Researcher: How does an antibody grip helices crowded with charged side chains? That is the problem on this bacterial tetratricopeptide repeat protein.

Target: MVSKEDKLKLLVFYKKGLEFYMKREFDKASDYFSKCLEIDPDDGPSKVYLDRCKEYIVTPPPQDWDGVFEMKSK

Starting antibody Fv: VH: EVQLLESGGGLVQPGGSLRLTCATSGFTFSDYSMSWVRQAPGKGLEWVSSYIVSSEFTYYADSVKGRFTISRDNSKSTLSLHMNSLRAEDSALYFCAKAQGPFYSPGPFDSWGQGTLVTVSS VL: DIQMTQSPSTLSASVGDRVTITCRASQSISRYLAWYQQKPGKAPKLLIYTASNLQSGVPSRFSGSGSGTEFTLTISSLQPDDFATYYCQHYYIPRYTFGQGTKVEIK

The two are predicted to dock like this:
Amino acid sequence: MVSKEDKLKLLVFYKKGLEFYMKREFDKASDYFSKCLEIDPDDGPSKVYLDRCKEYIVTPPPQDWDGVFEMKSK
Amino acid sequence: EVQLLESGGGLVQPGGSLRLTCATSGFTFSDYSMSWVRQAPGKGLEWVSSYIVSSEFTYYADSVKGRFTISRDNSKSTLSLHMNSLRAEDSALYFCAKAQGPFYSPGPFDSWGQGTLVTVSS
Amino acid sequence: DIQMTQSPSTLSASVGDRVTITCRASQSISRYLAWYQQKPGKAPKLLIYTASNLQSGVPSRFSGSGSGTEFTLTISSLQPDDFATYYCQHYYIPRYTFGQGTKVEIK
């Protein structure tokens, strides 16, 4: 169970994570999504973005990338 | 070639303070995340704190949060752990550890110092 | 925090034995798991990173496998130098946890 205060802190970190993600600063973005998961380990969106950041650090997306992650499985 | 040397340990009374220092060489210090890990006598490894270079975020184990502060000095290539309000359960050998890859997130610890012993007793 | 549980806690083996140590995470850590070896009075030494990658200078008799929540460290033919304590550790987020350790002793 995540308190209202914790949900608000998570949203701040999540928004900053998205900002860095869209700038292609995936190392910084991953740090912010890691903070989100510290607050709520079950936050699905933060886990998805963290995993994407870890992948993109190794294999960056194309320069014309528009922020949409290619979904290959599930 | 990577060398990590901890210092500043010693005997201290409960409620006391210590500053641990890790002197580093053989790598570009400012590019790597750094951590403190401790081991009580006869016990396992326990992570204490990390400084993450990409964001400059600091992380603390719940057992030390609010009492310990991790910091780094890039000009001297040193990592520090300021320890306040020490308790008997903080008694341990404290290791400095370097993350594996530069700029990349926390990674595993590929280099360790030999540790500095902290003993908290009344 | 993510709990890391190792089994067994202690293992007795002879030189030449195949040794397997298991590590379980309380939630998925993907492949972000490391194995360390530690001998008495010494700092830990990284053996395996990202579940299965052998660190430089580590003998090929060491191997790792797994993803998600279940991981194994295997020593294919135990040598005298391998009697030590082994720890797993996740690094999925920068709140690390170690397993409680597995001591490998001579039989």
């Amino acid at each position: 169970m995540v308190s209202k205060e914790d949900k608000l802190k998570l949203l701040v970190f999540y928004k900053k994570g998205l900002e860095f993600y869209m700038k292609r600063e995936f190392d910084k973005a991953s740090d912010y999504f890691s903070k989100c998961l510290e607050i709520d380990p079950d936050d699905g969106p933060s886990k998805v973005y963290l995993d994407r950041c870890k992948e993109y650090i190794v294999t960056p997306p194309p320069q014309d990338w528009d922020g949409v992650f290619e979904m290959k499985s599930k | 070639e990577v060398q990590l040397l901890e210092s500043g340990g010693g005997l201290v009374q409960p409620g006391g303070s210590l500053r641990l220092t890790c002197a580093t060489s053989g790598f570009t210090f400012s590019d790597y995340s750094m951590s403190w890990v401790r081991q009580a006598p006869g016990k396992g490894l326990e992570w204490v704190s990390s400084y993450i270079v990409s964001s400059e975020f600091t992380y603390y184990a719940d057992s030390v949060k609010g009492r310990f502060t991790i910091s780094r000095d890039n000009s001297k290539s040193t990592l520090s752990l300021h320890m306040n309000s020490l308790r008997a359960e903080d008694s341990a050998l404290y290791f400095c550890a370097k993350a594996q890859g530069p700029f990349y997130s926390p990674g595993p610890f590929d280099s360790w110092g030999q540790g500095t012993l902290v003993t908290v007793s009344s | 925090d993510i709990q890391m549980t190792q089994s067994p806690s202690t293992l007795s083996a002879s030189v030449g034995d195949r040794v397997t140590i298991t590590c379980r995470a309380s939630q998925s850590i993907s492949r972000y798991l490391a194995w360390y070896q530690q001998k008495p009075g010494k700092a830990p030494k990284l053996l395996i990173y990202t579940a299965s990658n052998l660190q430089s200078g580590v003998p090929s008799r060491f191997s790792g496998s797994g993803s998600g929540t279940e991981f194994t460290l295997t020593i294919s033919s135990l040598q005298p130098d391998d009697f030590a304590t082994y720890y797993c550790q996740h690094y999925y987020i920068p709140r690390y946890t170690f397993g409680q350790g597995t001591k490998v002793e001579i039989k």

Modeller: Every structure and binding outcome here is computed, not measured. Antibody residues are labelled heavy or light and numbered sequentially along each chain; all others belong to the target.

Researcher: Heavy Ser105 grazes Ser30, heavy Pro106 has no steady contact, and light Pro94 brushes Ser34. Would heavy S105G and P106V with light P94N be a gain or a loss?

Modeller: A predicted gain, so this candidate becomes the parent sequence. Light Asn94 hydrogen-bonds to Asp31 and, through its backbone, to Ser34, a kind of bond proline cannot donate. That may help, though the mutations aren't separated. Light Tyr91 gains a backbone bond to Lys54, while light Arg95 loses its salt bridge with Glu38.

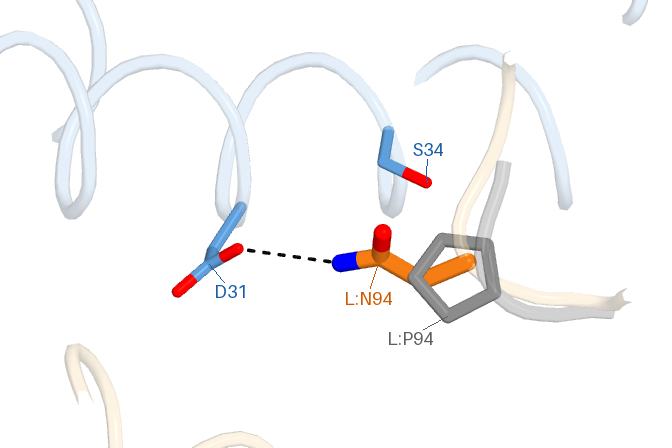
Light P94N beside target Asp31 and Ser34, with the old side chain gray, the new orange and the target residues blue. Dashes in these pictures mark polar contacts in a single prediction; only those that persist from model to model count as bonds in the text.

Researcher: Light Asn94 has those bonds, light Arg95 still rests against Glu38, and heavy Val106 lacks a steady partner. How would heavy V106S with light N94P and R95P change engagement?

Modeller: Predicted engagement weakens greatly. The asparagine's bonds and the arginine's contact disappear, which suggests the prolines are costly.

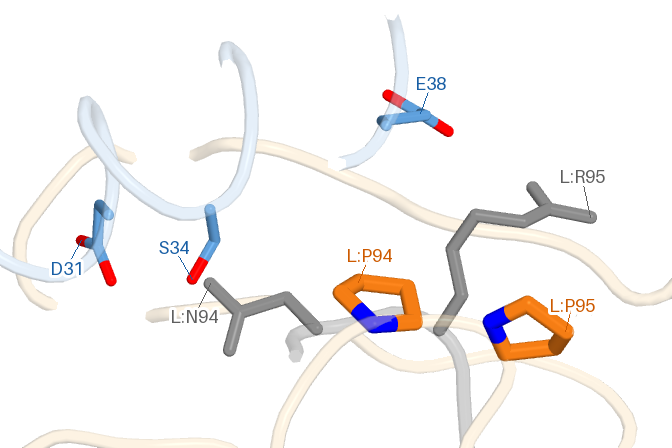
Light N94P and R95P beside target Asp31, Ser34 and Glu38.

Researcher: Heavy Ser55 hydrogen-bonds to Asp31, heavy Phe57 lies against Asp31, Tyr32 and Lys35, and heavy Phe103 has no stable contact. Does binding survive heavy S55I, F57Y and F103W intact?

Modeller: No, it is predicted to weaken sharply, and the pose shifts. Heavy Ile55 touches Asp31 without bonding, heavy Tyr57 bonds to Lys35, and heavy Trp103 grazes Asp27. Losing serine's bonds to the carboxylate plausibly contributes.

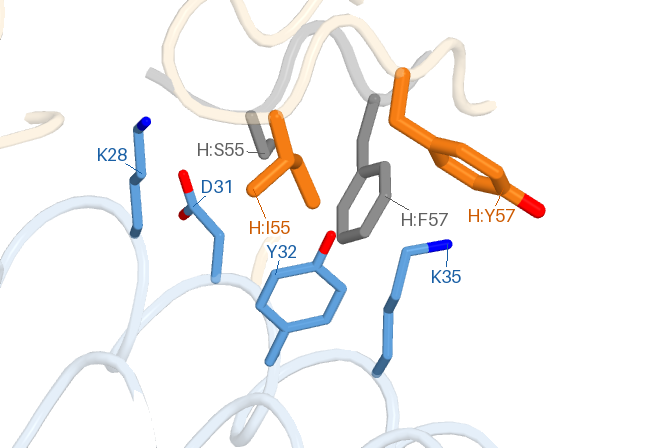
Heavy S55I and F57Y beside target Lys28, Asp31, Tyr32 and Lys35.

Researcher: Heavy Ile52 just reaches Asp31. Does the heavy I52F candidate hold on as well as the parent sequence?

Modeller: No, it is expected to hold less well. The ring presses against Asp31, and heavy Ser54 switches its hydrogen bond from Asp31 to Asp27, perhaps through crowding.

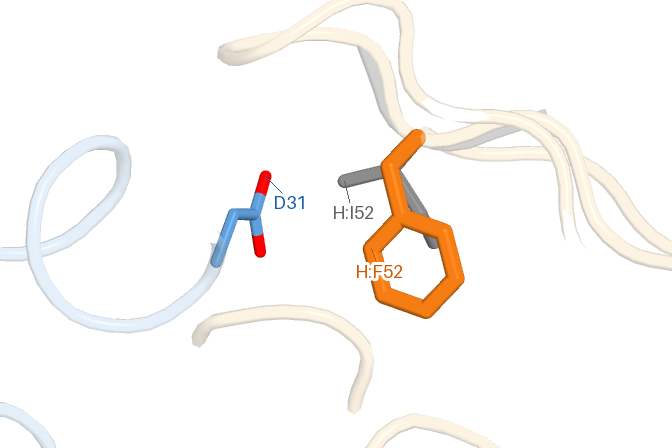
Heavy I52F beside target Asp31.

Researcher: Heavy Ser55 bonds to Asp31, light Tyr32 meets Lys54, and light Arg95 meets Glu38. Is heavy S55Y with light Y32N and R95K an upgrade or a downgrade?

Modeller: A large predicted downgrade, with no reliable pose to read contacts from. Tyrosine may be too bulky for the serine's place, but any of these mutations could contribute.

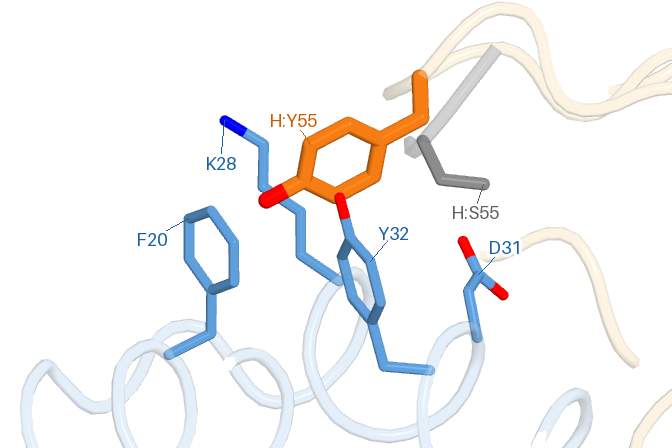
Heavy S55Y overlaid on the parent pose, beside target Phe20, Lys28, Asp31 and Tyr32.

Researcher: Would heavy F57H, changing the ring against Asp31, Tyr32 and Lys35, be a gain or a loss?

Modeller: A predicted loss. Histidine keeps those neighbours and bonds to Asp31, as does heavy Tyr59. However, Asp31 loses its bonds to heavy Ser54 and the heavy Ser55 backbone, apparently a poor exchange.

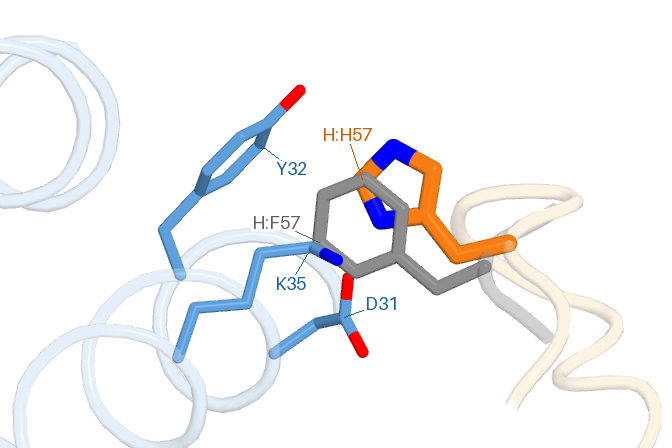
Heavy F57H beside target Asp31, Tyr32 and Lys35.

Researcher: Heavy Ser55 and light Asn94 both bond to Asp31, while heavy Phe103 has no steady partner. How would heavy S55F and F103H with light N94H change engagement?

Modeller: Computed engagement falls steeply, and the pose is uncertain. Rings replacing Asp31's small polar partners probably disrupt its bonding.

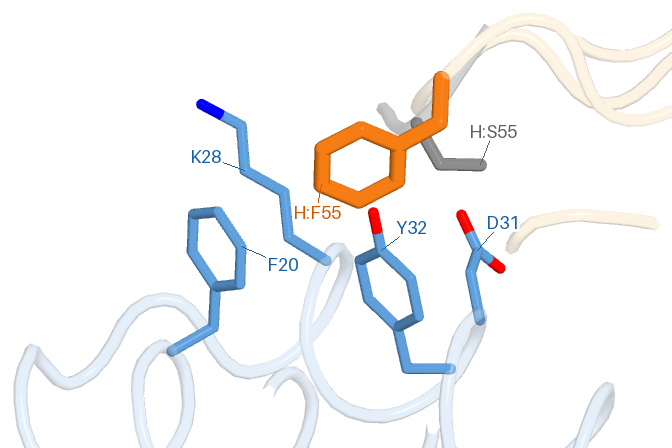
Heavy S55F beside target Phe20, Lys28, Asp31 and Tyr32.

Researcher: Heavy Phe57 covers Asp31, Tyr32 and Lys35, light Tyr32 touches Lys54, and heavy Val106 makes no lasting contact. Does binding survive heavy F57Y and V106W with light Y32L?

Modeller: No, predicted binding is far weaker. Without a trustworthy pose, added bulk and lost aromatic packing are only guesses at the cause.

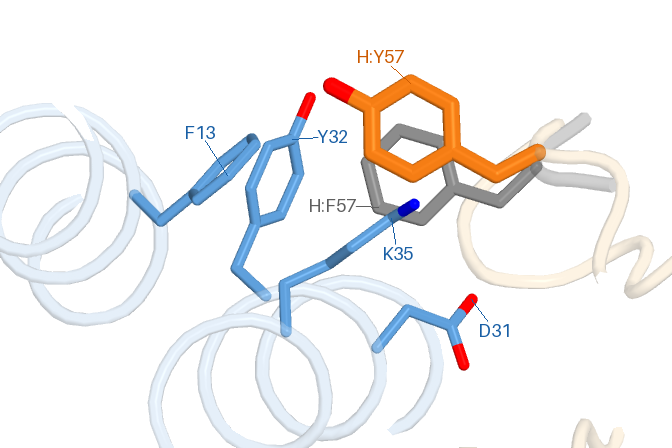
Heavy F57Y overlaid on the parent pose, beside target Phe13, Asp31, Tyr32 and Lys35.

Researcher: Light Arg31 has no consistent contact. Does the light R31K candidate hold on as well as before?

Modeller: Yes, and even better in the prediction, so it becomes the parent sequence. Lysine forms a salt bridge with Glu55. The charge is unchanged, so its shorter side chain may simply fit better.

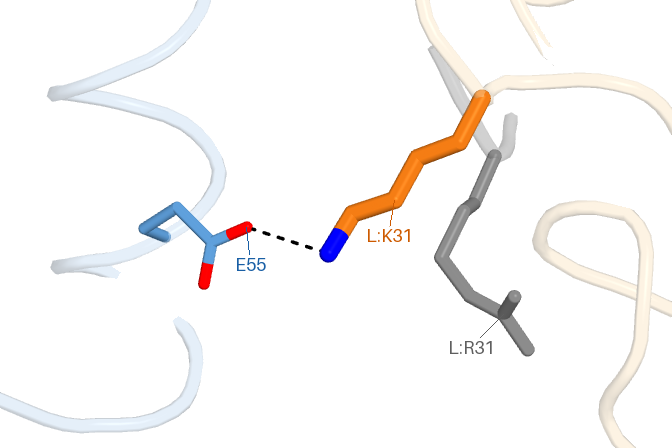
Light R31K beside target Glu55.

Researcher: Heavy Val106 now touches Ile57, light Tyr92 bonds to Asp51 and Lys54, and light Arg95 contacts Glu38. Is heavy V106N with light Y92F and R95G an upgrade or a downgrade?

Modeller: A large computed downgrade, with a shifted pose. Light Phe92 retains its packing and backbone bond but lacks the hydroxyl for Asp51. Light Gly95 loses Glu38, and heavy Asn106 merely grazes Lys54. Each loss could matter.

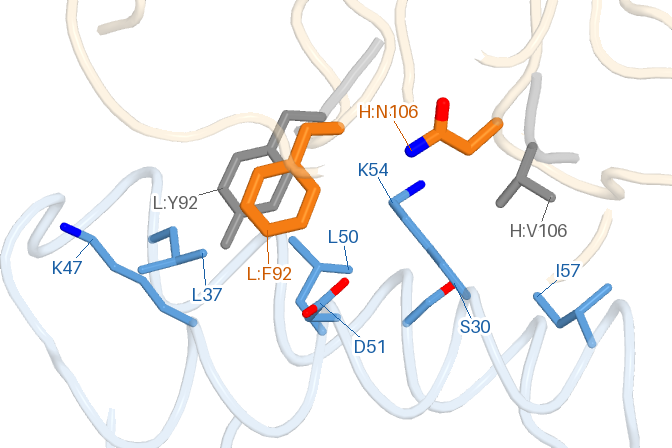
Light Y92F and heavy V106N among target residues including Leu50, Asp51, Lys54 and Ile57.

Researcher: Heavy Phe103 now brushes Asp27 and Ile57. Would heavy F103S be a gain or a loss?

Modeller: A predicted gain, carried into the parent sequence. Serine only skims Ile57 and Val58, so the contacts don't explain the improvement.

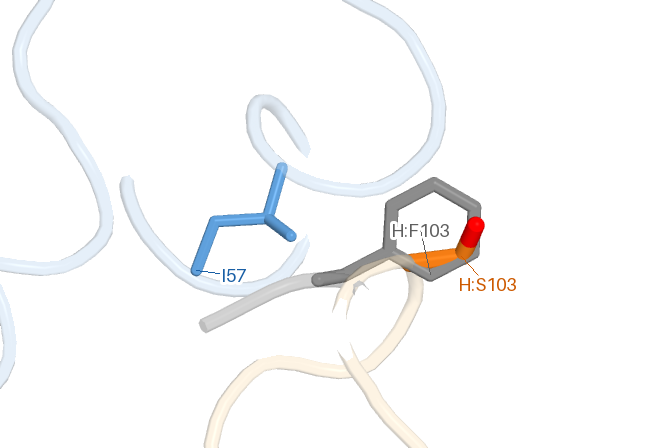
Heavy F103S beside target Ile57.

Researcher: Light Ile93 nestles against Ser34 and Leu37. How would light I93T change engagement?

Modeller: It weakens modelled engagement, although heavy Tyr104 gains a backbone bond to Asp27. The smaller, more polar threonine hardly reaches either neighbour, suggesting that nonpolar bulk matters here.

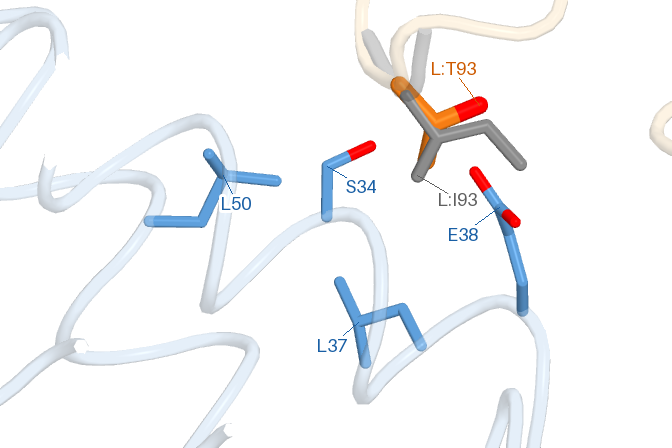
Light I93T beside target Ser34, Leu37, Glu38 and Leu50.

Researcher: Light Tyr91 bonds to Lys54 through its backbone. Does binding survive light Y91R intact?

Modeller: No, predicted binding drops sharply, and no dependable pose emerges. The ring may support the loop's shape, or arginine may be repelled by Lys54.

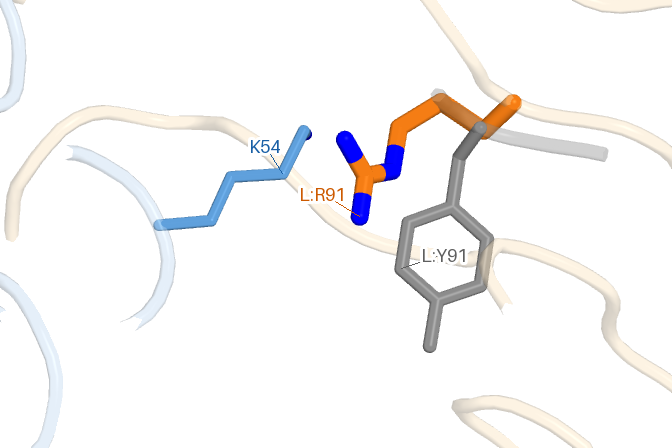
Light Y91R overlaid on the parent pose, beside target Lys54.

Researcher: Heavy Ser54 touches Asp27 and Lys28 and bonds to Asp31. Does the heavy S54E candidate hold on as well as before?

Modeller: No, its predicted hold is far weaker. Glutamate puts negative charge beside Asp27, and heavy Ser55 loses its backbone bond to Asp31. Repulsion is the likely cause.

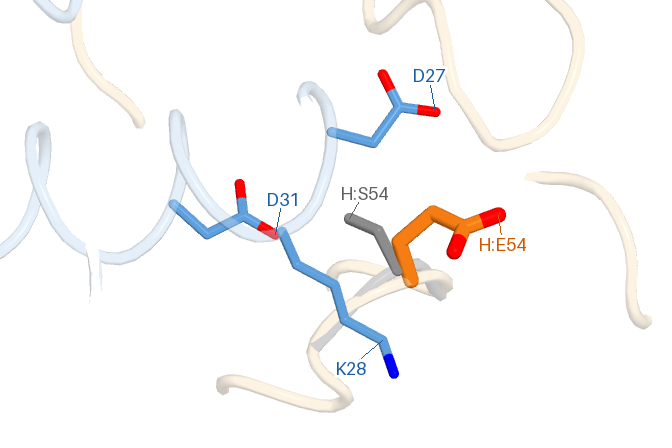
Heavy S54E beside target Asp27, Lys28 and Asp31.

Researcher: Heavy Tyr104 lightly touches Ile57 and Val58. Is heavy Y104Q an upgrade or a downgrade?

Modeller: A predicted downgrade. Glutamine finds no steady contact, and heavy Ser54 loses touch with Lys28. The ring may help seat the antibody despite its faint contacts.

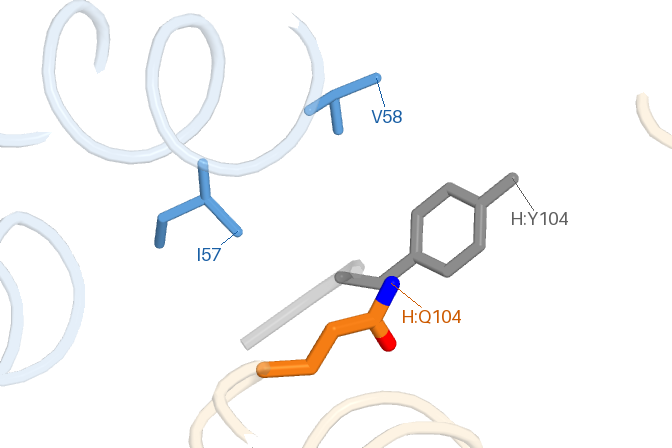
Heavy Y104Q beside target Ile57 and Val58.

Researcher: Heavy Ser103 and heavy Tyr104 skim Ile57 and Val58, while light Ile93 sits against Ser34 and Leu37. Would heavy S103G and Y104K with light I93T be a gain or a loss?

Modeller: A predicted loss. Heavy Gly103 grazes Asp27, heavy Lys104 grazes Ile57, and light Thr93 again packs poorly. Light I93T is unfavourable alone, so it probably contributes.

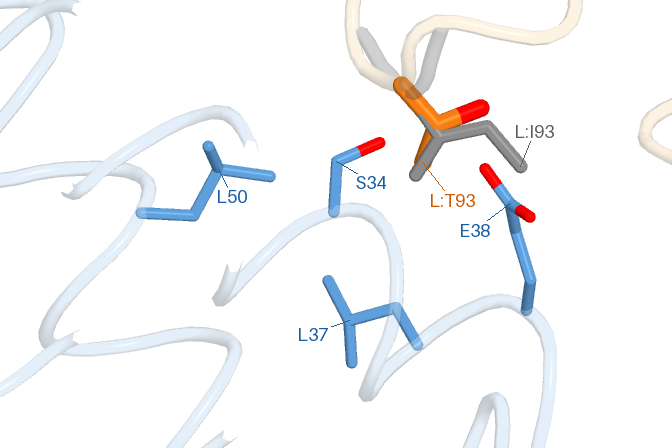
Light I93T beside target Ser34, Leu37, Glu38 and Leu50.

Researcher: Which candidate is best overall?

Modeller: The one carrying heavy F103S, S105G and P106V with light R31K and P94N. It is predicted to bind far better than the start, with a confidently modelled interface.

Final sequence: VH: EVQLLESGGGLVQPGGSLRLTCATSGFTFSDYSMSWVRQAPGKGLEWVSSYIVSSEFTYYADSVKGRFTISRDNSKSTLSLHMNSLRAEDSALYFCAKAQGPSYGVGPFDSWGQGTLVTVSS VL: DIQMTQSPSTLSASVGDRVTITCRASQSISKYLAWYQQKPGKAPKLLIYTASNLQSGVPSRFSGSGSGTEFTLTISSLQPDDFATYYCQHYYINRYTFGQGTKVEIK

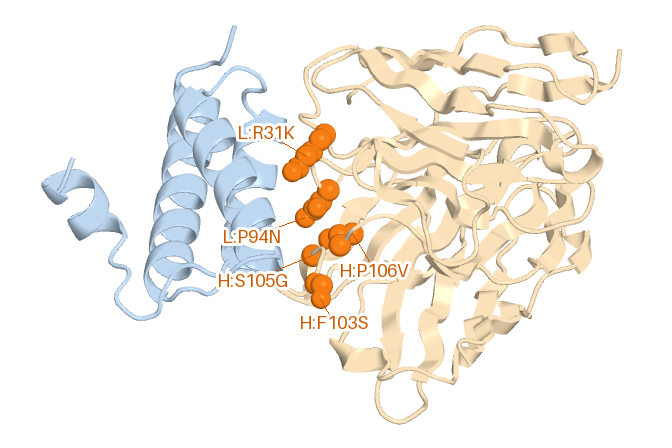
The final complex, with the target pale blue, the antibody pale orange and the mutated side chains as orange spheres.

Researcher: What does this target want from a binder?

Modeller: The predictions favour small, neutral hydrogen-bond donors around Asp31: heavy Ser54, heavy Ser55 and light Asn94. They favour aromatic rings along the lysines, with heavy Phe57 and heavy Tyr59 against Lys35, and light Tyr32 and light Tyr92 against Lys54. Light Tyr92 also bonds to Asp51, light Tyr91 offers its backbone to Lys54, light Ile93 gives Leu37 nonpolar packing, and light Arg95 reaches Glu38.

At the edge they favour heavy Ser103, heavy Tyr104 and light Lys31, although that lysine's salt bridge is not among the final model's contacts. They disfavour negative charge beside Asp27, extra bulk around Asp31, arginine at light 91 and a smaller, polar side chain at light 93.